Our target is a HicB family protein from Mycobacteriaceae, possibly just one domain of it, with this sequence: MSADYRYEAQWSDEDGEFVGLTTEFPSLSFLAPTPDEALAGTKSLVADVLRDMARTGEAPPVPTAGG

The starting binder is an antibody Fv, with these heavy and light variable domains: VH: QVQLVQSGAEVKKPGSSVKVSCKASGYTFAAYILSWVRQAPGQGLEWIGGILPQKGKTNYNAKFQGRVTITVDKSTTTAYMELSSLRSEDTAVYFCARDAAGPYEGALLVWGQGTTVTVSS VL: DIQMTQSPSSLSASVGDRVTITCKASQSINNYLAWYQQKPGKAPKFLIYAASKLKSGVPDRFSGSGSGTDFTLTISSLQPEDFATYFCQQYDSLPLTFGQGTKLEIK

Co-folded model of the target and the binder:
């Protein structure tokens, strides 16, 4: 699982929902009505991407100490 | 495994349009930018544009702005590139390519086999 | 747009030679540089990202170095399958731009 990365949820005025984000994957986001759902969705999406990277031999980003 | 499979070769007349497809498999299609790159005979590589399927957001090389449209169909994990007002200079092999993830976005990690488009009268 | 200039444009070499190809960016691109190998009639094959990181499965005779504006691809002992055209590509900013290529030919 992708528990080592830093996840944040922020309110998005443009989208009218919370957006889940992670610094290590700047193009990934997940919109949800609550912060907890946004975080969970983002973690799930990162897990899918990490599985993809293992198949292609891509090195996953190194988690940062601040996130 | 990650694959990008493109539609077959096209022969077109000047002034017409061409639409090339790129069927993606083996990865989370919505999460990665997909780019289009072309190569004229004996020439280098030229980036046309890209799309992030999750949001449908496109970026085009200004050289092609107004003549190119890049789209996706998420249900079939297929990307399309349509180039209009074709001229002989548009004769090239057209590639789709998937960007790398995370901090390496913009590096083109996986490539389709290419689609030859020939524009001749 | 960031212009990428490769040298040499072509190079003749023998199996076993050490070869070096250079790539210069018109402005700093930090380490946002990739290298590709292309054989005639085939799609480019991704080799190196972040200037120096090899994609999994790429032979370790390939190496990349540099940052800022000046970058190098080195093949330490040339093999028959390495005769191809090599491209650098910056991904610091859009539009993505490529060097004009270096054709590596058998002597």
């Amino acid at each position: 699982m992708s528990a080592d990365y830093r996840y944040e949820a922020q309110w998005s005025d443009e989208d009218g929902e919370f957006v889940g984000l992670t610094t290590e994957f700047p193009s990934l986001s997940f919109l949800a009505p609550t912060p907890d759902e946004a975080l969970a969705g983002t973690k799930s999406l990162v897990a899918d991407v990490l599985r993809d990277m293992a198949r292609t031999g891509e090195a996953p980003p190194v988690p940062t100490a601040g996130g | 495994q990650v694959q990008l499979v493109q539609s077959g070769a096209e022969v077109k007349k000047p002034g017409s349009s061409v639409k090339v497809s790129c069927k993606a498999s083996g990865y989370t299609f919505a999460a990665y930018i997909l780019s289009w790159v072309r190569q004229a005979p004996g020439q280098g590589l030229e980036w046309i544009g890209g799309i992030l399927p999750q949001k449908g957001k496109t970026n085009y090389n200004a050289k092609f702005q107004g003549r190119v449209t890049i789209t996706v169909d998420k249900s079939t994990t297929t990307a399309y590139m349509e180039l209009s007002s074709l001229r002989s200079e548009d004769t090239a092999v057209y590639f789709c390519a998937r960007d790398a993830a995370g901090p390496y976005e913009g590096a083109l990690l996986v490539w389709g086999q290419g689609t030859t488009v020939t524009v001749s009268s | 747009d960031i212009q990428m200039t490769q040298s040499p444009s072509s190079l003749s070499a023998s199996v076993g030679d050490r070869v070096t190809i250079t790539c210069k960016a018109s402005q700093s691109i930090n380490n946002y540089l990739a290298w590709y190998q292309q054989k005639p009639g085939k799609a480019p094959k991704f080799l190196i990202y972040a200037a120096s990181k090899l994609k999994s499965g790429v032979p370790d005779r390939f190496s990349g170095s540099g940052s800022g504006t000046d970058f190098t691809l080195t093949i330490s002992s040339l093999q028959p399958e390495d005769f191809a055209t090599y491209f650098c590509q910056q991904y610091d900013s859009l539009p993505l731009t490529f060097g004009q290529g270096t054709k590596l030919e058998i002597k």

Binder residues carry HC for the heavy chain or LC for the light chain, and residues with no prefix belong to the target. Numbering runs sequentially along each chain and follows no antibody scheme.

The site has three parts: a stretch from E24 to F30 that is mostly loop, a helix presenting L45, D48, V49, D52, M53, R55 and T56, and a loop carrying G57, E58, A59 and P61. The starting design cannot be placed on the target with confidence. Every structure and effect we will discuss is a prediction, and none rests on a binding measurement.

We begin with a mutant carrying LC Y49V, in the framework, and LC S56T, in CDR-L2. It is predicted to bind about as tightly as the starting design. LC V49 makes no lasting contact, while LC T56 lies against G57 and hydrogen bonds to its backbone. Glycine leaves its backbone accessible to a small polar neighbour, but the contact brings no evident advantage here. The starting sequence remains our working design, the one on which the next mutant is built.

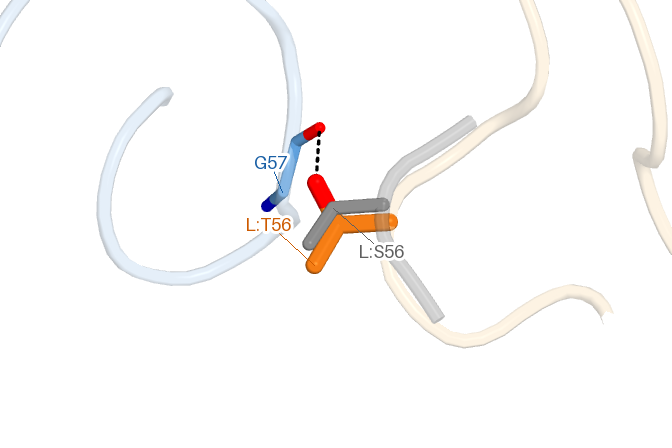
LC S56T is shown beside G57, with the old side chain gray, the new one orange and the target blue, as in all the close-ups. Dashes in these pictures mark polar contacts in a single prediction; the text counts only contacts that most of the models share.

Next come two changes in CDR-H1, HC Y27V and HC I33L. This mutant is predicted to bind more weakly. One change removes an aromatic ring and the other rearranges an aliphatic side chain, but without a reliable pose before or after, we have no contacts to explain the loss. Neither is kept.

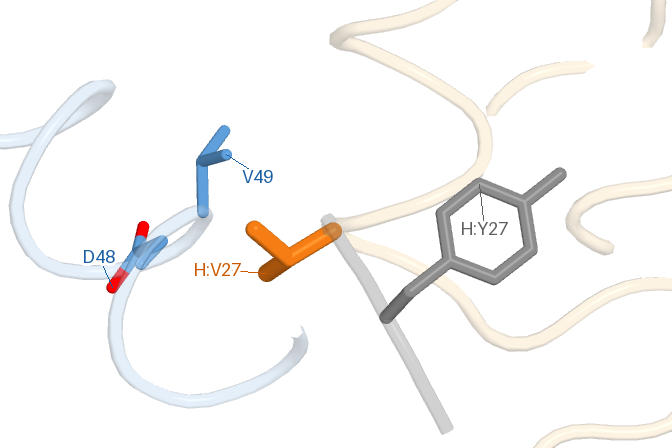
HC Y27V is shown near D48 and V49, with the old binder laid onto the new pose.

Now take HC A101L, in CDR-H3, together with LC K55H, in CDR-L2. The prediction is tighter binding, and the complex now has a well-defined arrangement. HC L101 nestles against F25, L28 and V49, while LC H55 only grazes T56. Leucine reaches farther than alanine and plausibly covers a hydrophobic patch where the first loop meets the helix. That is an attractive explanation, although the two changes arrive together and we cannot divide the credit. Both enter the working design.

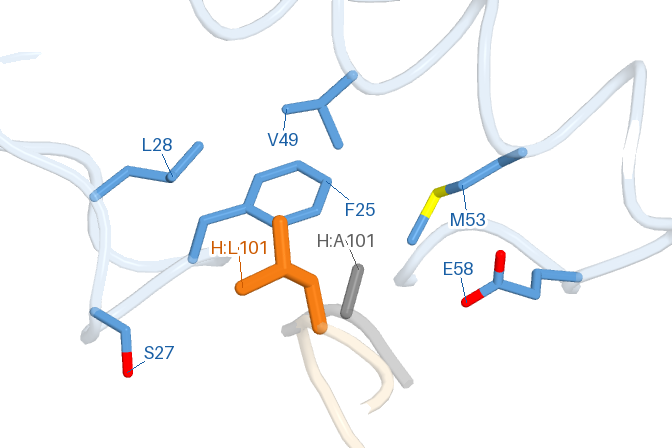
HC A101L is shown among F25, S27, L28, V49, M53 and E58.

With HC T28N in CDR-H1 and HC L109K in CDR-H3, the antibody is predicted to bind far more weakly. In the working design, HC T28 rests on D48 and hydrogen bonds to D52 through both backbone and side chain, and HC L109 lies against E58. The mutant has no dependable pose. You might expect lysine to suit a nearby glutamate, but a charge can be costly in a packed position, and asparagine may not reproduce threonine's bonding geometry. Either change could be responsible, and we drop both.

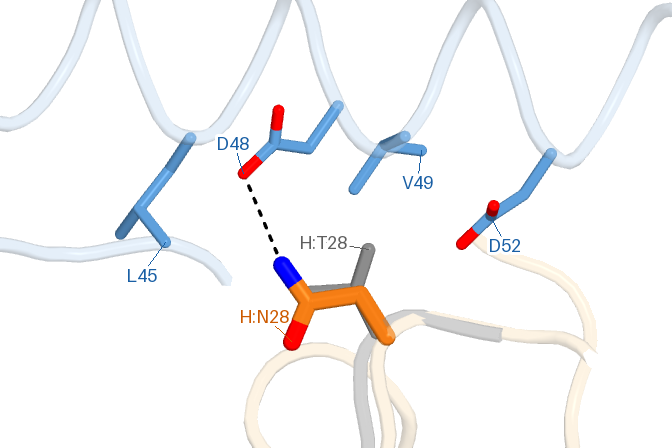
HC T28N is shown with L45, D48, V49 and D52.

HC R98K, at the base of CDR-H3, exchanges one positive residue for another. The mutant is predicted to bind more weakly. HC R98 forms a salt bridge with E58, and so does the lysine, so the mere presence of that bridge does not explain the difference. Perhaps arginine's flat guanidinium group holds the carboxylate in a better geometry. Arginine stays.

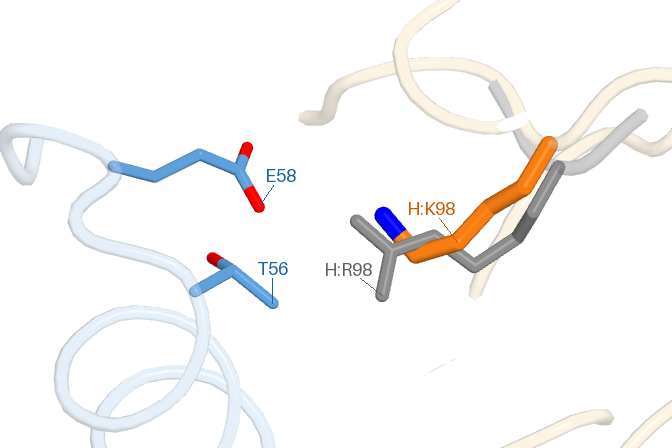
HC R98K is shown beside T56 and E58.

At the same position, HC R98N gives a mutant predicted to bind much more weakly. Asparagine is short and neutral, so it cannot supply the salt bridge to E58, and the binder's placement becomes uncertain. Set beside lysine, this suggests that losing charge and reach costs more than altering the shape of the charged group. The working design is unchanged.

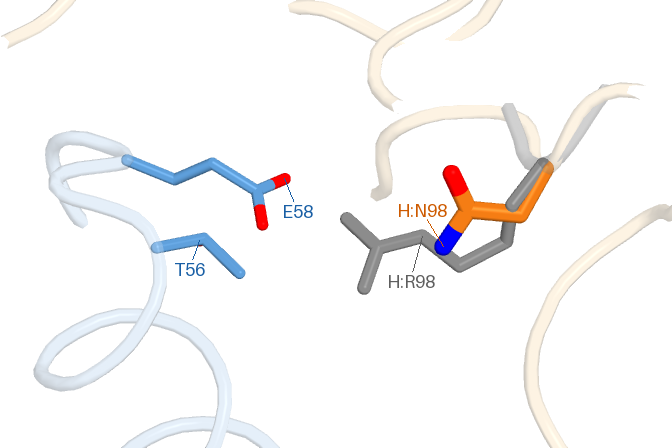
HC R98N is shown with T56 and E58, the mutant laid onto the earlier design's pose.

Our next mutant combines HC A31W, in CDR-H1, with HC R98E. Predicted binding is far weaker, and no trustworthy pose remains. HC A31 brushes L28, L45 and V49 in the working design, and tryptophan may be too large for that space. Meanwhile, glutamate puts a negative charge where arginine paired with E58. The charge reversal could account for the loss by itself, so we learn little about the tryptophan. Both changes are discarded.

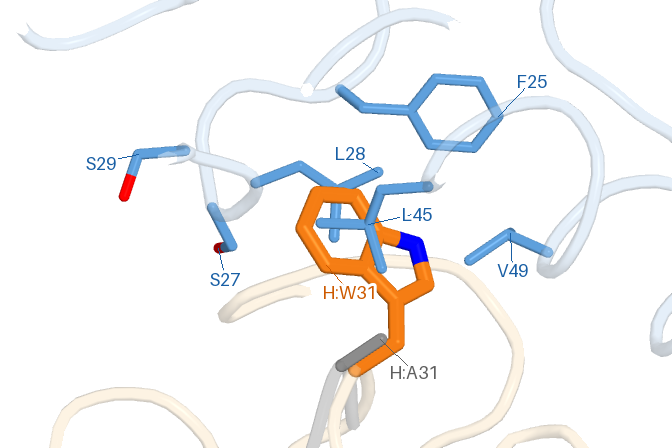
HC A31W is shown near F25, S27, L28, S29, L45 and V49, the mutant laid onto the earlier design's pose.

HC G102A adds a methyl group to CDR-H3, and predicted binding is essentially unchanged. The glycine skims E24 and F25. Alanine does the same and also comes within reach of P26, M53 and P61, but all these contacts are faint. The methyl seems to fit without burying enough surface to matter, and we keep glycine.

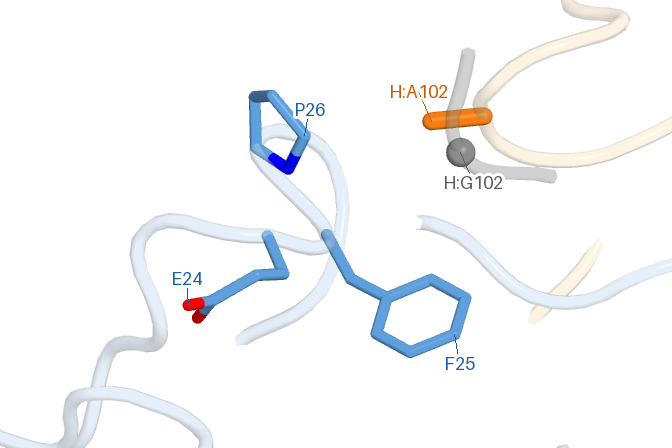
HC G102A is shown beside E24, F25 and P26.

Back in CDR-H1, the single change HC Y32W yields a mutant predicted to bind more tightly. Tyrosine lies against V49 and D52 and hydrogen bonds to D52. Tryptophan preserves those interactions and extends the packing to M53 and E58. Elsewhere, HC V2 now meets T56 and HC Y27 settles against D52. The indole probably suits this helix because it offers a broader surface while still donating a hydrogen bond. HC W32 joins the working design.

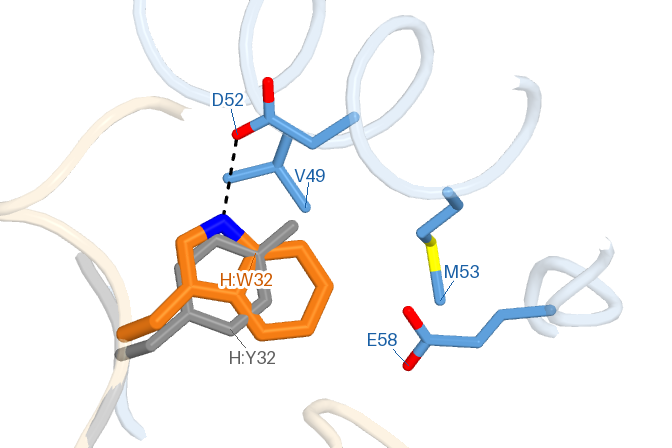
HC Y32W is shown with V49, D52, M53 and E58.

On that background we try HC I33V, in CDR-H1, along with HC G102A again. The pair is predicted to bind about as tightly as the working design. Shortening HC I33 removes a glancing contact with S27, and HC A102 adds the same light touches on P26, M53 and P61 as before. Only marginal contacts come and go, which fits the outcome. Neither change is retained.

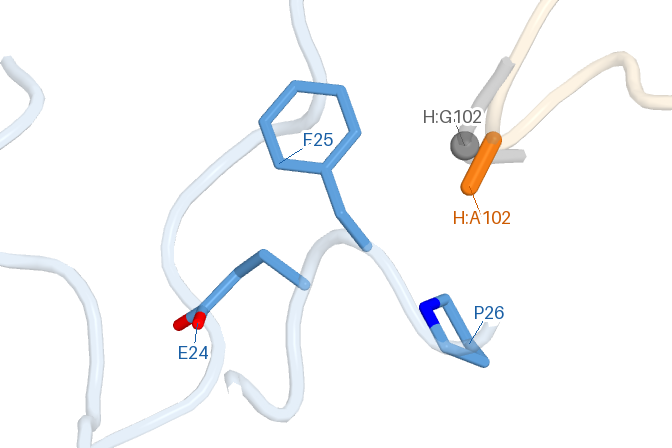
HC G102A is shown in this mutant near E24, F25 and P26.

Then comes HC R98S, with which the antibody is predicted to bind far more weakly. Serine's small, neutral side chain cannot replace the salt bridge to E58, and the pose again becomes unreliable. Lysine, asparagine and serine, each tested alone, together suggest that this position needs a long, positive side chain, preferably arginine. We keep HC R98.

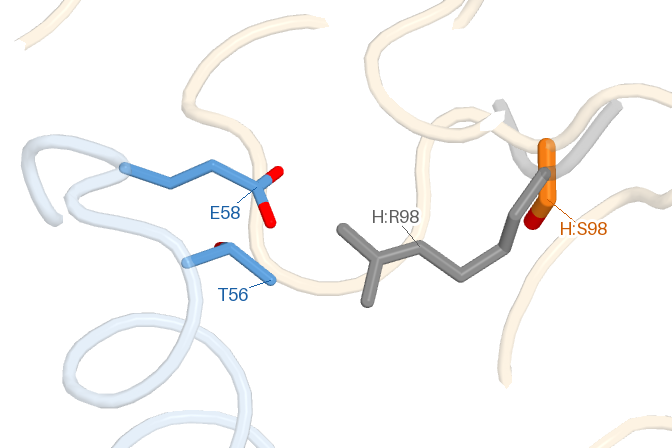
HC R98S is shown with T56 and E58, the mutant laid onto the earlier design's pose.

Consider HC Y104H, in CDR-H3, paired with LC S56D, in CDR-L2. Predicted binding stays about level. HC Y104 hydrogen bonds to the backbone of A59, whereas histidine finds no stable partner. LC D56 sits against G57 just as serine does, and elsewhere the backbone hydrogen bond from HC G26 to R55 disappears. The contacts do not explain why these losses cost so little, although exposed hydrogen bonds often add little because water can replace them. The working design stays as it is.

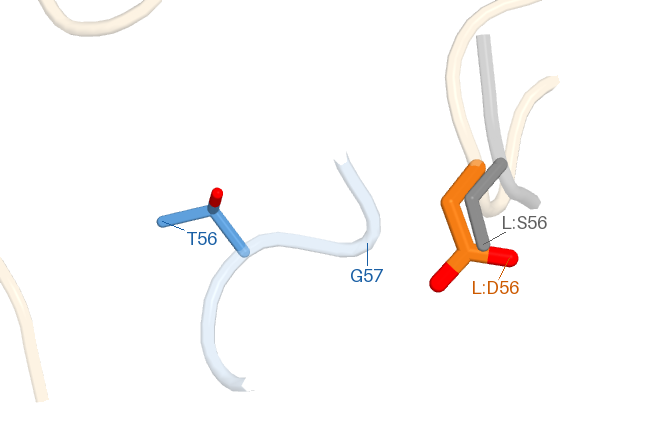
LC S56D is shown beside T56 and G57.

Now we make HC K57T, in CDR-H2, and HC A107L, in CDR-H3. This mutant is predicted to bind more tightly. Neither position holds a consistent contact with the target, before or after, so direct interactions offer no explanation. An effect on loop shape or on packing within the antibody is possible, but that is conjecture, and we cannot say which change matters. Both are carried forward.

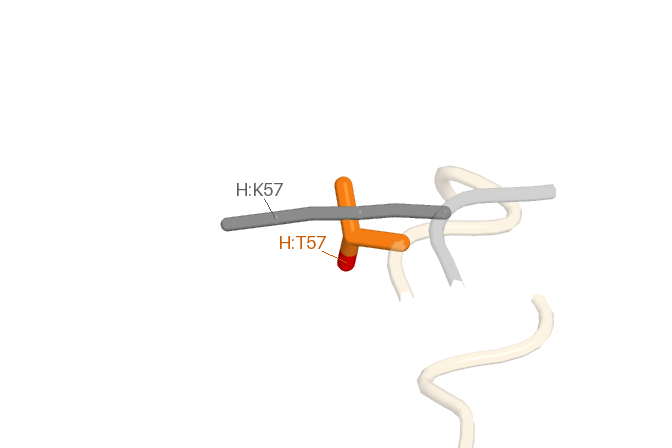
HC K57T is shown with no target residue close enough to be drawn.

Combining HC Y27W, in CDR-H1, with HC L52E, in CDR-H2, gives a mutant predicted to bind much more weakly. The tryptophan leans on D52 as the tyrosine does, and the glutamate, like the leucine, only just reaches S27. There is even added packing, of HC A31 on L45 and HC L101 on L28, so the contacts do not account for the loss. An extra negative charge may be unwelcome near this acidic target, or the larger ring may strain its loop. We keep neither change.

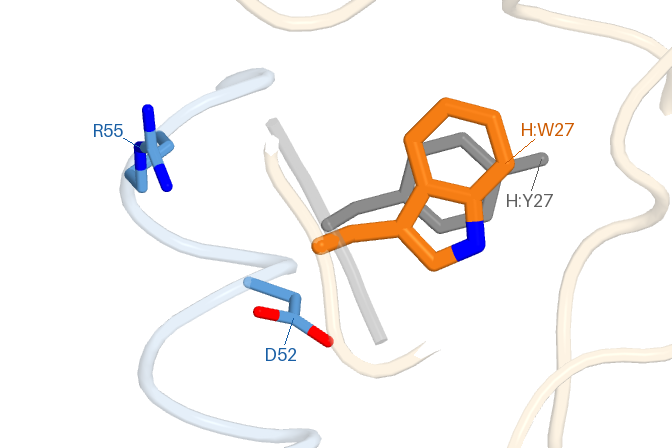
HC Y27W is shown with D52 and R55.

Another mutant carries HC Q54N, in CDR-H2, and HC L101Y, in CDR-H3. It is predicted to bind far more weakly. Asparagine preserves glutamine's hydrogen bond to the S29 backbone. HC L101 sits against F25 and V49 in the working design; tyrosine keeps F25 but trades V49 for S27, L28 and M53. Farther away, HC V2 loses its packing on T56, and HC P103 its packing on P61. The larger, more polar ring may wedge the surfaces apart, though we cannot exclude a cost from the asparagine. Both changes are left behind.

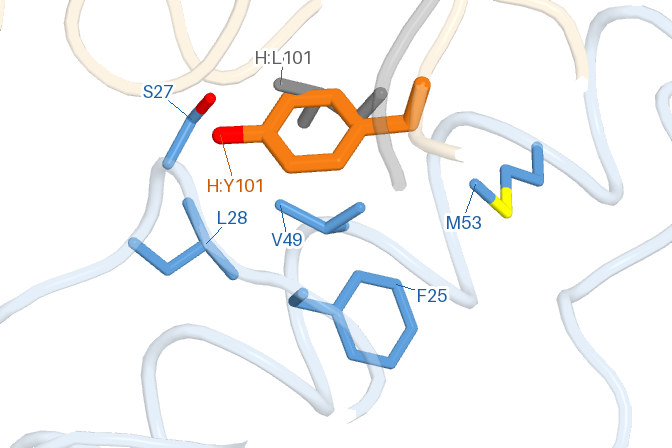
HC L101Y is shown among F25, S27, L28, V49 and M53.

HC L109V shortens a side chain in CDR-H3, and the mutant is predicted to bind more tightly. Leucine and valine both lie against E58, so no new partner explains the gain. The compact, branched valine may fit better or steady the base of the loop. A preference for a small nonpolar residue would also agree with the earlier mutant containing HC L109K. We keep the valine.

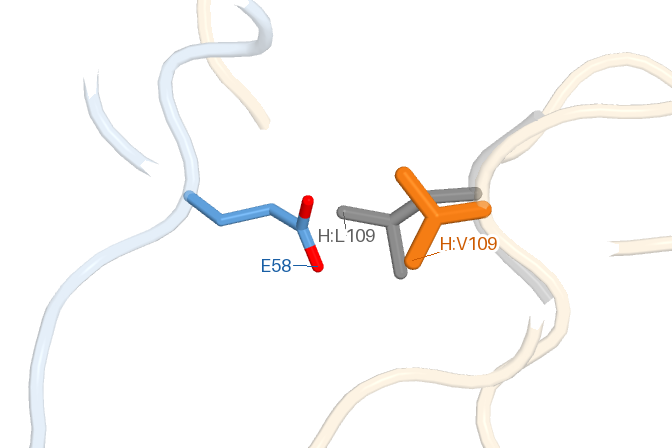
HC L109V is shown beside E58.

That working design is the best of the series. It carries HC Y32W, HC K57T, HC A101L, HC A107L, HC L109V and LC K55H, has a confidently modelled interface, and is predicted to bind far more tightly than the starting antibody.

Here is its sequence: VH: QVQLVQSGAEVKKPGSSVKVSCKASGYTFAAWILSWVRQAPGQGLEWIGGILPQKGTTNYNAKFQGRVTITVDKSTTTAYMELSSLRSEDTAVYFCARDALGPYEGLLVVWGQGTTVTVSS VL: DIQMTQSPSSLSASVGDRVTITCKASQSINNYLAWYQQKPGKAPKFLIYAASKLHSGVPDRFSGSGSGTDFTLTISSLQPEDFATYFCQQYDSLPLTFGQGTKLEIK

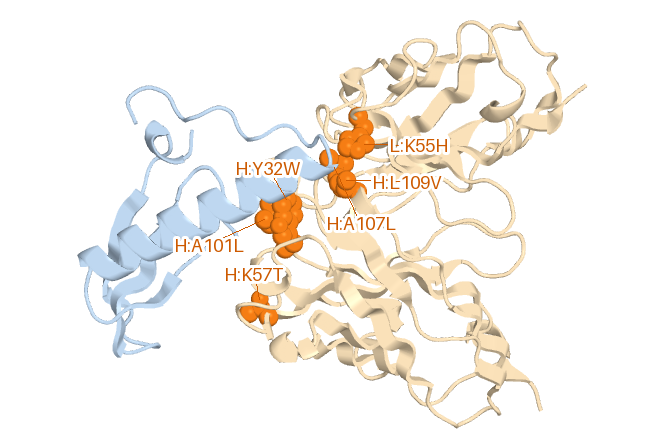
The whole final complex is shown with the target pale blue, the binder pale orange and the side chains that differ from the start as orange spheres.

So what does this target want from a binder? The predictions favor an aliphatic side chain on the patch formed by F25 and V49, supplied by HC L101, and a broad aromatic hydrogen bond donor, HC W32, across V49, D52, M53 and E58. At E58 they favor a salt bridge from HC R98, with the compact HC V109 alongside. In the final model, LC H55 also rests on E58 and hydrogen bonds to the T56 backbone.

Around that core, the modelled interface uses HC Y27 and HC T28 at D52, the polar HC Q54 and HC E105 at S29 and S27 respectively, and HC P103 against P61, though none of these is tested alone. HC T57 and HC L107 are favored as a pair without steady target contact, while the changes tried at HC G102, HC Y104 and LC S56 appear to matter little.

Above all, the predictions argue against replacing HC R98, even with lysine. With less certainty, because the changes come in pairs, they also disfavor tyrosine in place of HC L101, lysine in place of HC V109, glutamate in place of HC L52, and disturbing HC Y27 or HC T28.